# Designing a minibinder for DUF4926

The target is bacterial DUF4926, possibly one domain of a larger protein: MIPDIGDIIELVTDIPEKNLRAGVRGAVVHCHGNDVYEIEFTDENGETLDFSALHAKHFIVVWRAETRQWIPIAEQTSALVAGLPDDAAKEVLDFARFLFMRNYQSAGYKVLRKNSLSQHKHHTQIV

The starting binder: SPTIPELIRWMEEAYVVIDERLDMIRNGEGGKENQEAALFVVQSLTRYVERLEKQLKEEIKKQ

Predicted structure:
Amino acid sequence: MIPDIGDIIELVTDIPEKNLRAGVRGAVVHCHGNDVYEIEFTDENGETLDFSALHAKHFIVVWRAETRQWIPIAEQTSALVAGLPDDAAKEVLDFARFLFMRNYQSAGYKVLRKNSLSQHKHHTQIV
Amino acid sequence: SPTIPELIRWMEEAYVVIDERLDMIRNGEGGKENQEAALFVVQSLTRYVERLEKQLKEEIKKQ
């Protein structure tokens, strides 16, 4: 995803020399070229922390100016994974599989629990 | 350092985006969350334009 002026981004690496932590959000205010962007970061009170020229490898787009939409979590996750080495990307995939199976089992458990209550009533009536 | 023409062009580019986001807010497009995001961007670009204005004044003084 190519950042543009007016996008909101989220930092995915720490930048200790600027006291910026991964997870902080900012706005793209200028495009310098060569995948370098000027970002305005603000504190919790909306006060300017810094204007920083950052390579796009340090952040992901979380709100699109062009589409006027917050970027879906799945797309944000994909952007993060695209920047990882293959072995780290495989770890993310393994964890995603674990979470998928857990949520599938939880959803299936709710359905089975509902049906089990029906069967339980029927079962207990034969005494 | 950016030149005077570069500073002016960068301010113009920022103003175009500010106007677009203000139109979203005025028209109520995308609901409350989208309007909050648009306002966040307007505020950031406004502060950036203020910084560019200071730089422009400094460059003009050098001439």

All structures and binding effects here are computational predictions, with no experimental measurements behind them.

## Around the target's W63 and W70

The first variant is A37F, on the binder's second helix, where alanine rests against target W63 and W70. Predicted affinity stays about level. Phenylalanine also reaches target I8, so there seems to be room but little reward for filling it. The starting sequence remains the working design.

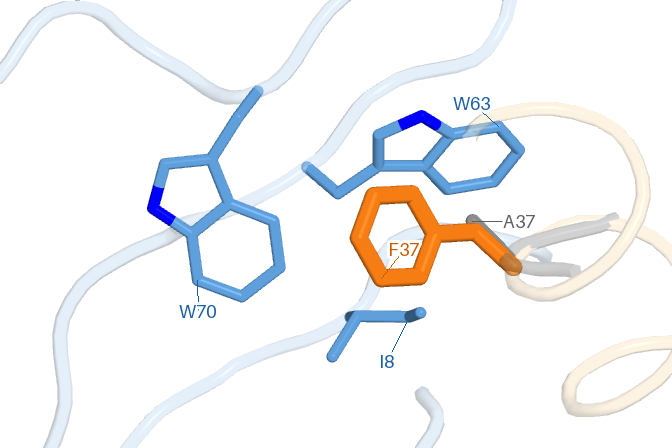
A37F beside target I8, W63 and W70, with the old side chain gray, the new one orange and target residues blue. These views use one predicted model apiece and draw its polar contacts as dashes; the description keeps to bonds found in a majority of the models.

A37M+R51L changes the same alanine, plus an arginine that pairs with target E38 and leans on target F51. The model finds binding about as likely as before, and neither replacement is kept. Methionine adds contact with I8, while leucine holds F51 without the salt bridge. Both may matter little, or they may cancel.

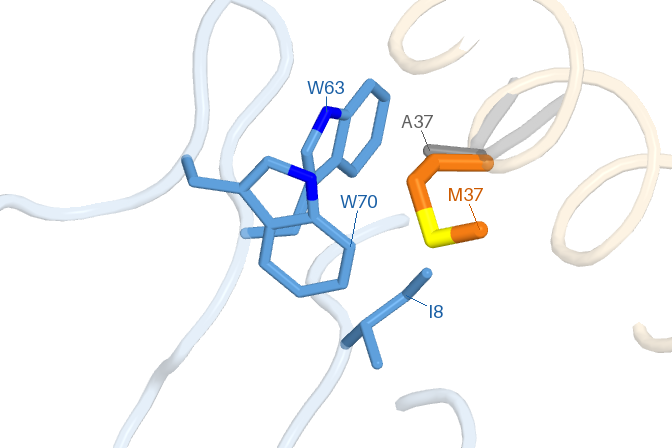
A37M with target I8, W63 and W70.

## Across the target's strands

In M24F+N27K+F40Y, the original M24 touches target W63 and R68, N27 has no lasting partner, and F40 lies over target I8, G26 and A27. This variant is superior by the score and becomes the working design. F24 contacts only R68, K27 stays unengaged, and Y40 meets I8 and hydrogen-bonds to target T42. Tyrosine's hydroxyl is a plausible contributor, though no replacement is tested separately.

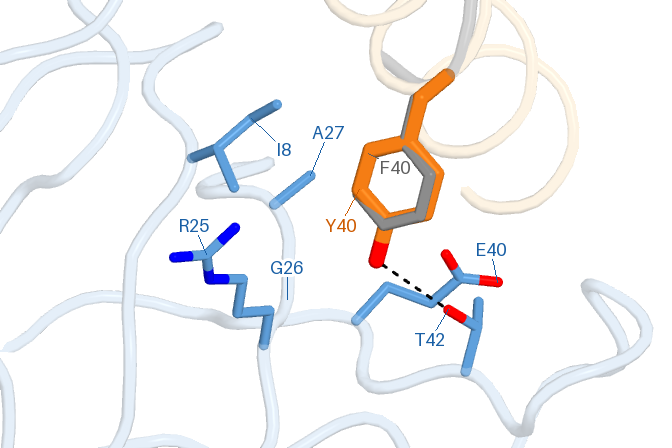
F40Y among target I8, R25, G26, A27, E40 and T42.

L45V+R47K alters a leucine nestled against target I5 and V29, and an arginine bonded to target E40 and T48. Predicted affinity decreases sharply. Lysine preserves both polar links, but valine loses I5 and only grazes V29. That suggests lost hydrophobic contact, without ruling out a cost from lysine.

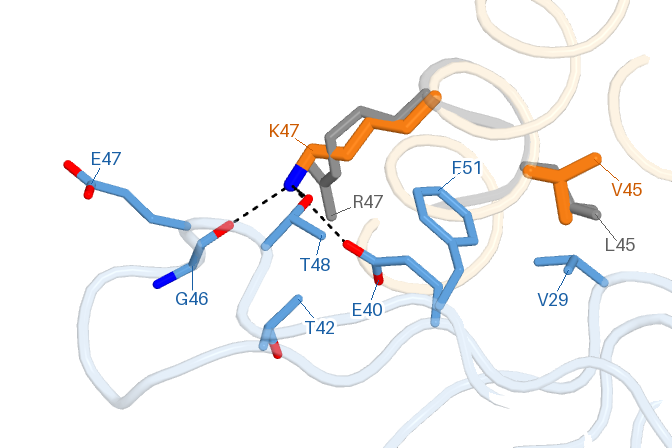
L45V and R47K near target V29, E40, T48 and their neighbors.

On the binder's first helix, W10K replaces a tryptophan resting on target H30. The score is essentially unmoved, and W10 stays. Lysine touches H30 too, so the aromatic ring appears dispensable.

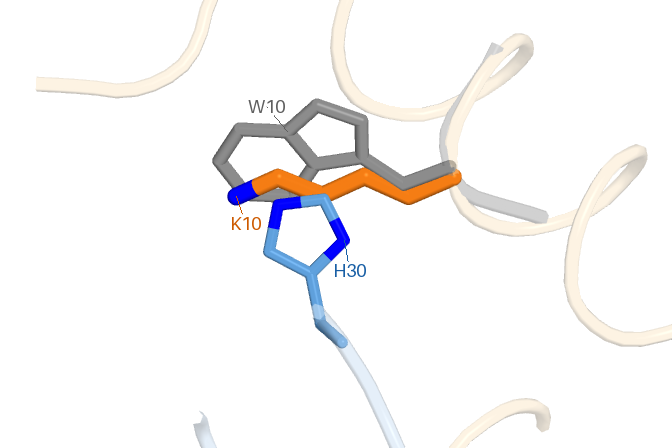
W10K beside target H30.

Back on the second helix, S44I replaces a serine hydrogen-bonded to target E40. It is predicted to improve binding and joins the working design. Isoleucine gives up that bond but fits against target A27, E40 and T42, probably covering the strand surface better. Binder Y40 gains a hydrogen bond to the target's R25 backbone and binder R51 pairs with E40, while binder Y48 loses target H30 and F51.

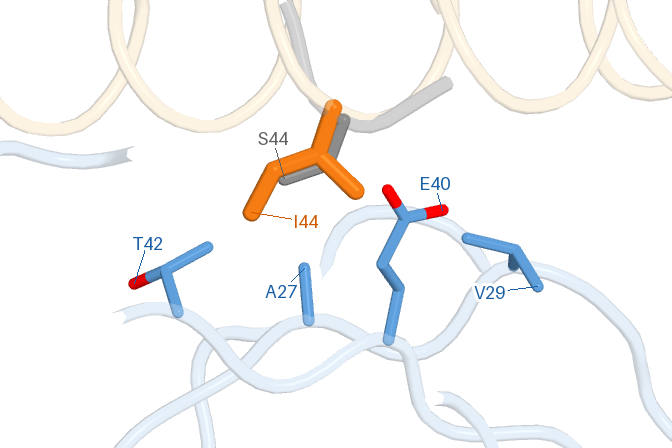
S44I with target A27, V29, E40 and T42.

## Beside the target's R68 and W70

Next comes R21M+E33M. Binder R21 lies against target W63, A65 and R68 and hydrogen-bonds to A65's backbone, while binder E33 bonds through its own backbone to target W70. The variant is more likely to bind, by the model, so both replacements carry forward. M21 keeps the same neighbors without placing a positive charge beside R68, and M33 adds side-chain contact with W70. Less repulsion, better hydrophobic coverage or both could explain the gain.

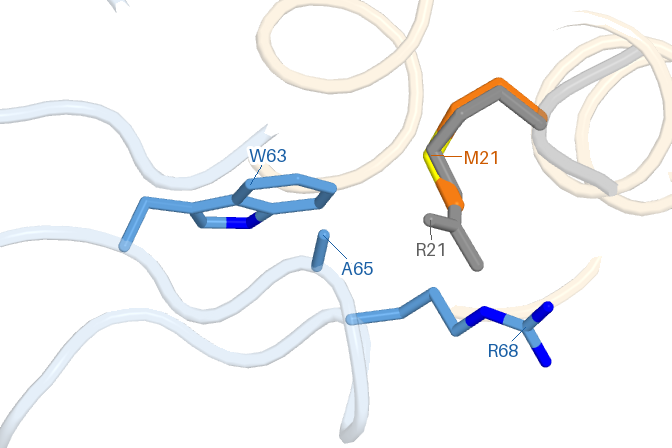
R21M against target W63, A65 and R68.

## The middle and edges of the binding face

Y40N+L45Y+R47P changes three binder contacts: Y40 with target I8, R25, G26 and T42, L45 with I5 and V29, and R47 with E40, G46 and T48. The result is inferior by the score. Y45 finds hydrogen bonds to the target backbone at G6 and V28, but N40 and P47 make almost no contact. Those losses may outweigh the new bonds, and proline can also distort a helix.

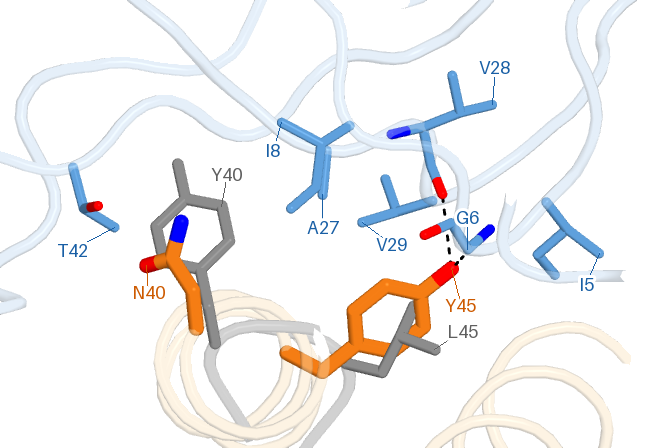
L45Y and Y40N with target residues including I5, G6, I8, V28, V29 and T42.

F24R+R51N replaces the ring against target R68 and the arginine engaging target E40 and F51. By the model, this variant is much less likely to bind. R24 sets a positive charge next to R68, and N51 has no stable partner. Since the earlier variant containing R51L held level without its salt bridge, repulsion or the lost F51 contact seems the likelier cause.

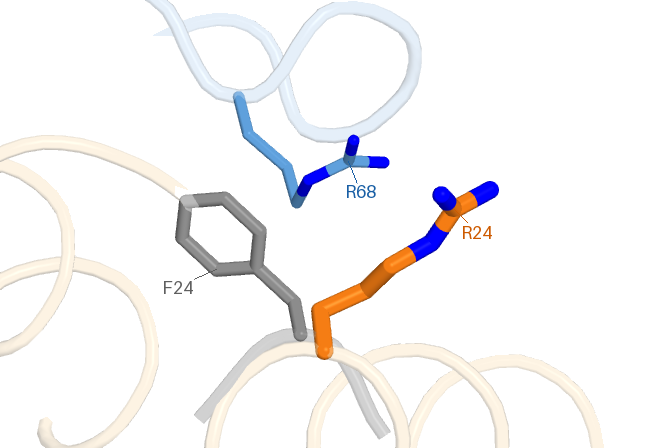
F24R next to target R68.

I44D+L45V changes adjacent binder residues, one covering target A27, E40 and T42, the other I5 and V29. The pair is predicted to impair binding severely. D44 puts a negative charge beside E40, valine again falls short, and the binder shifts, losing the salt bridge from its R51. Both repulsion and poorer packing may contribute.

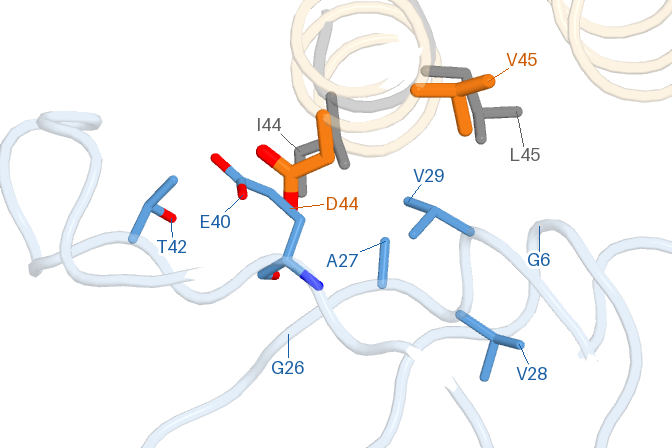
I44D and L45V near target A27, V29, E40, T42 and their neighbors.

V41E replaces the binder valine seated among target G6, I8 and W63. There is a large decrease in predicted affinity. Glutamate keeps those neighbors and even hydrogen-bonds to I8's backbone, but one bond probably cannot repay the cost of taking a charge out of water into this nonpolar site.

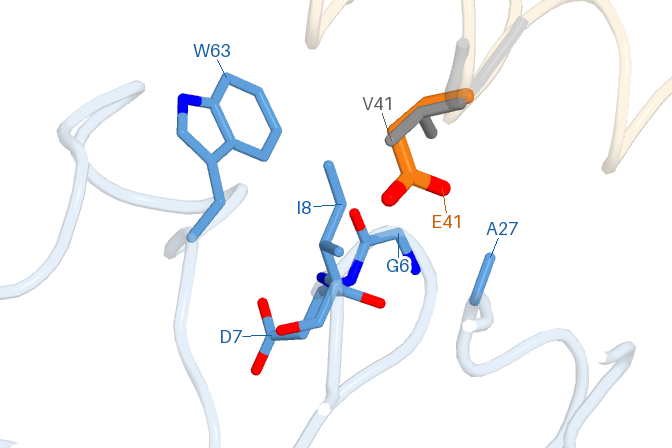
V41E among target G6, D7, I8, A27 and W63.

A37I+V41A changes that valine along with the alanine against target W63 and W70. This variant is predicted to impair binding. I37 reaches target I8, while A41 hardly meets its neighbors. Larger residues were tolerated at 37 earlier, so a gap at 41 is the stronger suspect, though not an isolated one.

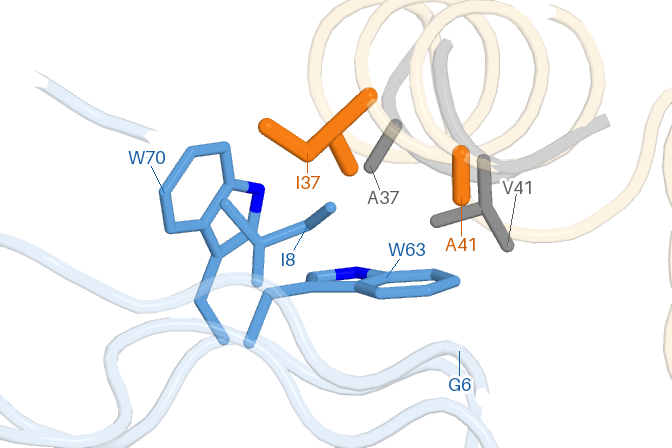
A37I and V41A with target G6, I8, W63 and W70.

L45N+Y48L+R51F alters binder L45 against target I5 and V29, Y48 against V29, and R51 against E40 and F51. It is far inferior by the score. The new residues at 48 and 51 both touch the target's F51, but N45 nearly disengages, and binder positions 47 and 51 both lose their salt bridges to E40. Hydrophobic and polar losses probably add up.

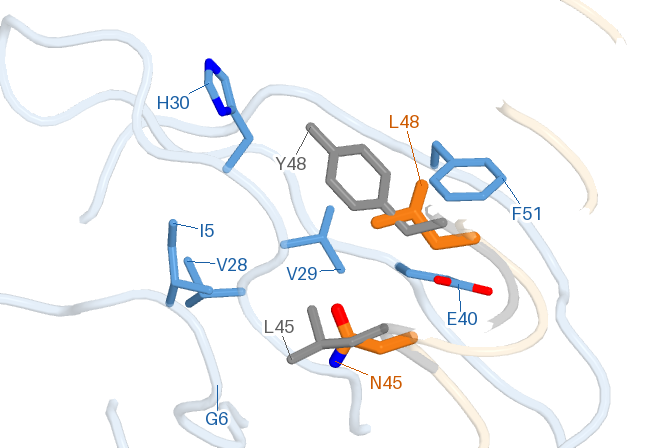
Y48L and L45N with target residues including I5, V29, H30 and F51.

## The first helix and the rim

In E20Y+F24W+R47Y, the original E20 just brushes target R68, F24 rests on it, and R47 bonds to target E40, G46 and T48. The model rates binding less likely. Y20 hydrogen-bonds to R68 and W24 keeps contact with it, but Y47 merely touches T48. Losing arginine's polar network may outweigh any gain at R68.

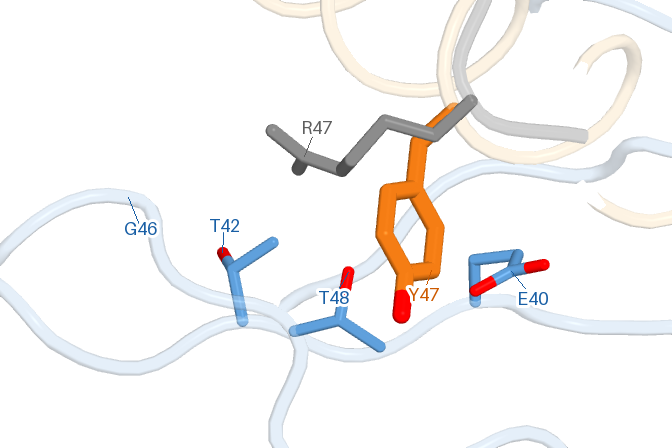
R47Y near target E40, T42, G46 and T48.

V17A shortens a binder side chain touching target I5. Predicted affinity hardly changes, and valine stays. Alanine nearly loses the contact, suggesting it contributes little.

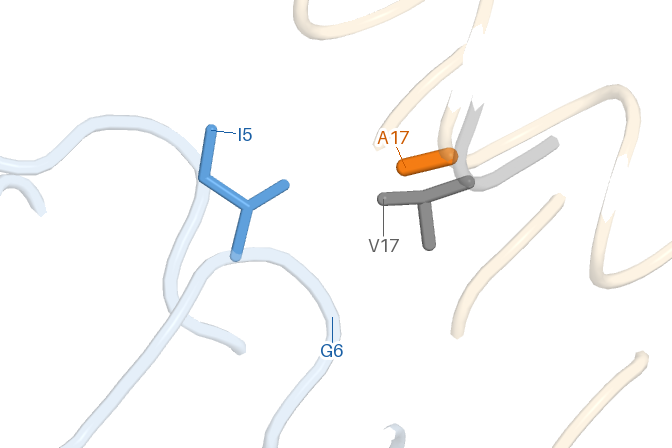
V17A beside target I5 and G6.

E20R reverses the charge of the binder glutamate that skims target R68. The two designs are comparable by the score, so E20 stays. Arginine makes no persistent contact, which may be why its charge matters so little.

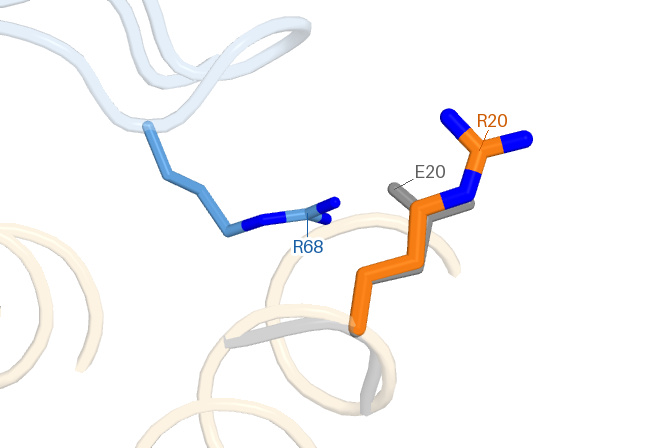
E20R near target R68.

## What the target wants

The best design carries R21M+M24F+N27K+E33M+F40Y+S44I and is far more likely to bind than the starting one, by the model: SPTIPELIRWMEEAYVVIDEMLDFIRKGEGGKMNQEAALYVVQILTRYVERLEKQLKEEIKKQ

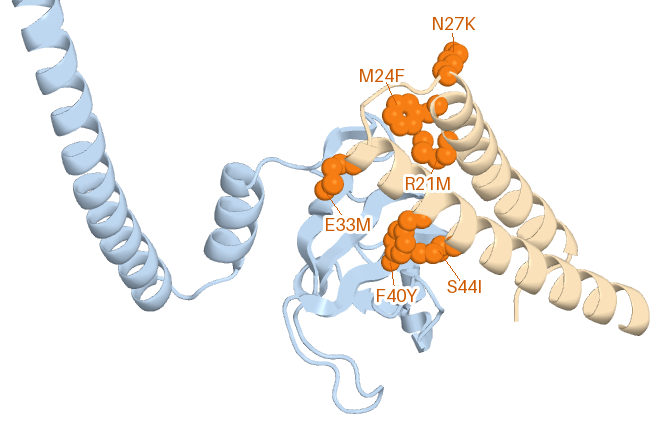
The final complex, with the target pale blue, the binder pale orange and side chains that differ from the start as orange spheres.

The predictions favor a hydrophobic center on the binder's second helix: valine at 41 against target G6, I8 and W63, isoleucine at 44 over A27 and T42, and leucine at 45 reaching I5 and V29. Single replacements support the first two. The case for L45 rests on combined changes, all of them unfavorable.

Around that center, the favored design has tyrosine at 40 for both packing and hydrogen bonds, and arginines at 47 and 51 facing target E40. Uncharged M21, F24 and M33 cover the target's W63, R68 and W70 patch, where binder N34, never varied, adds hydrogen bonds. Binder positions 10, 17, 20 and 37 tolerate the single replacements tried, without gaining from them.

The predictions argue against burying a charge at 41 and, less directly, against shrinking 41 or 45, stripping the polar contacts from 47, or pressing like charges against the target's E40 or R68.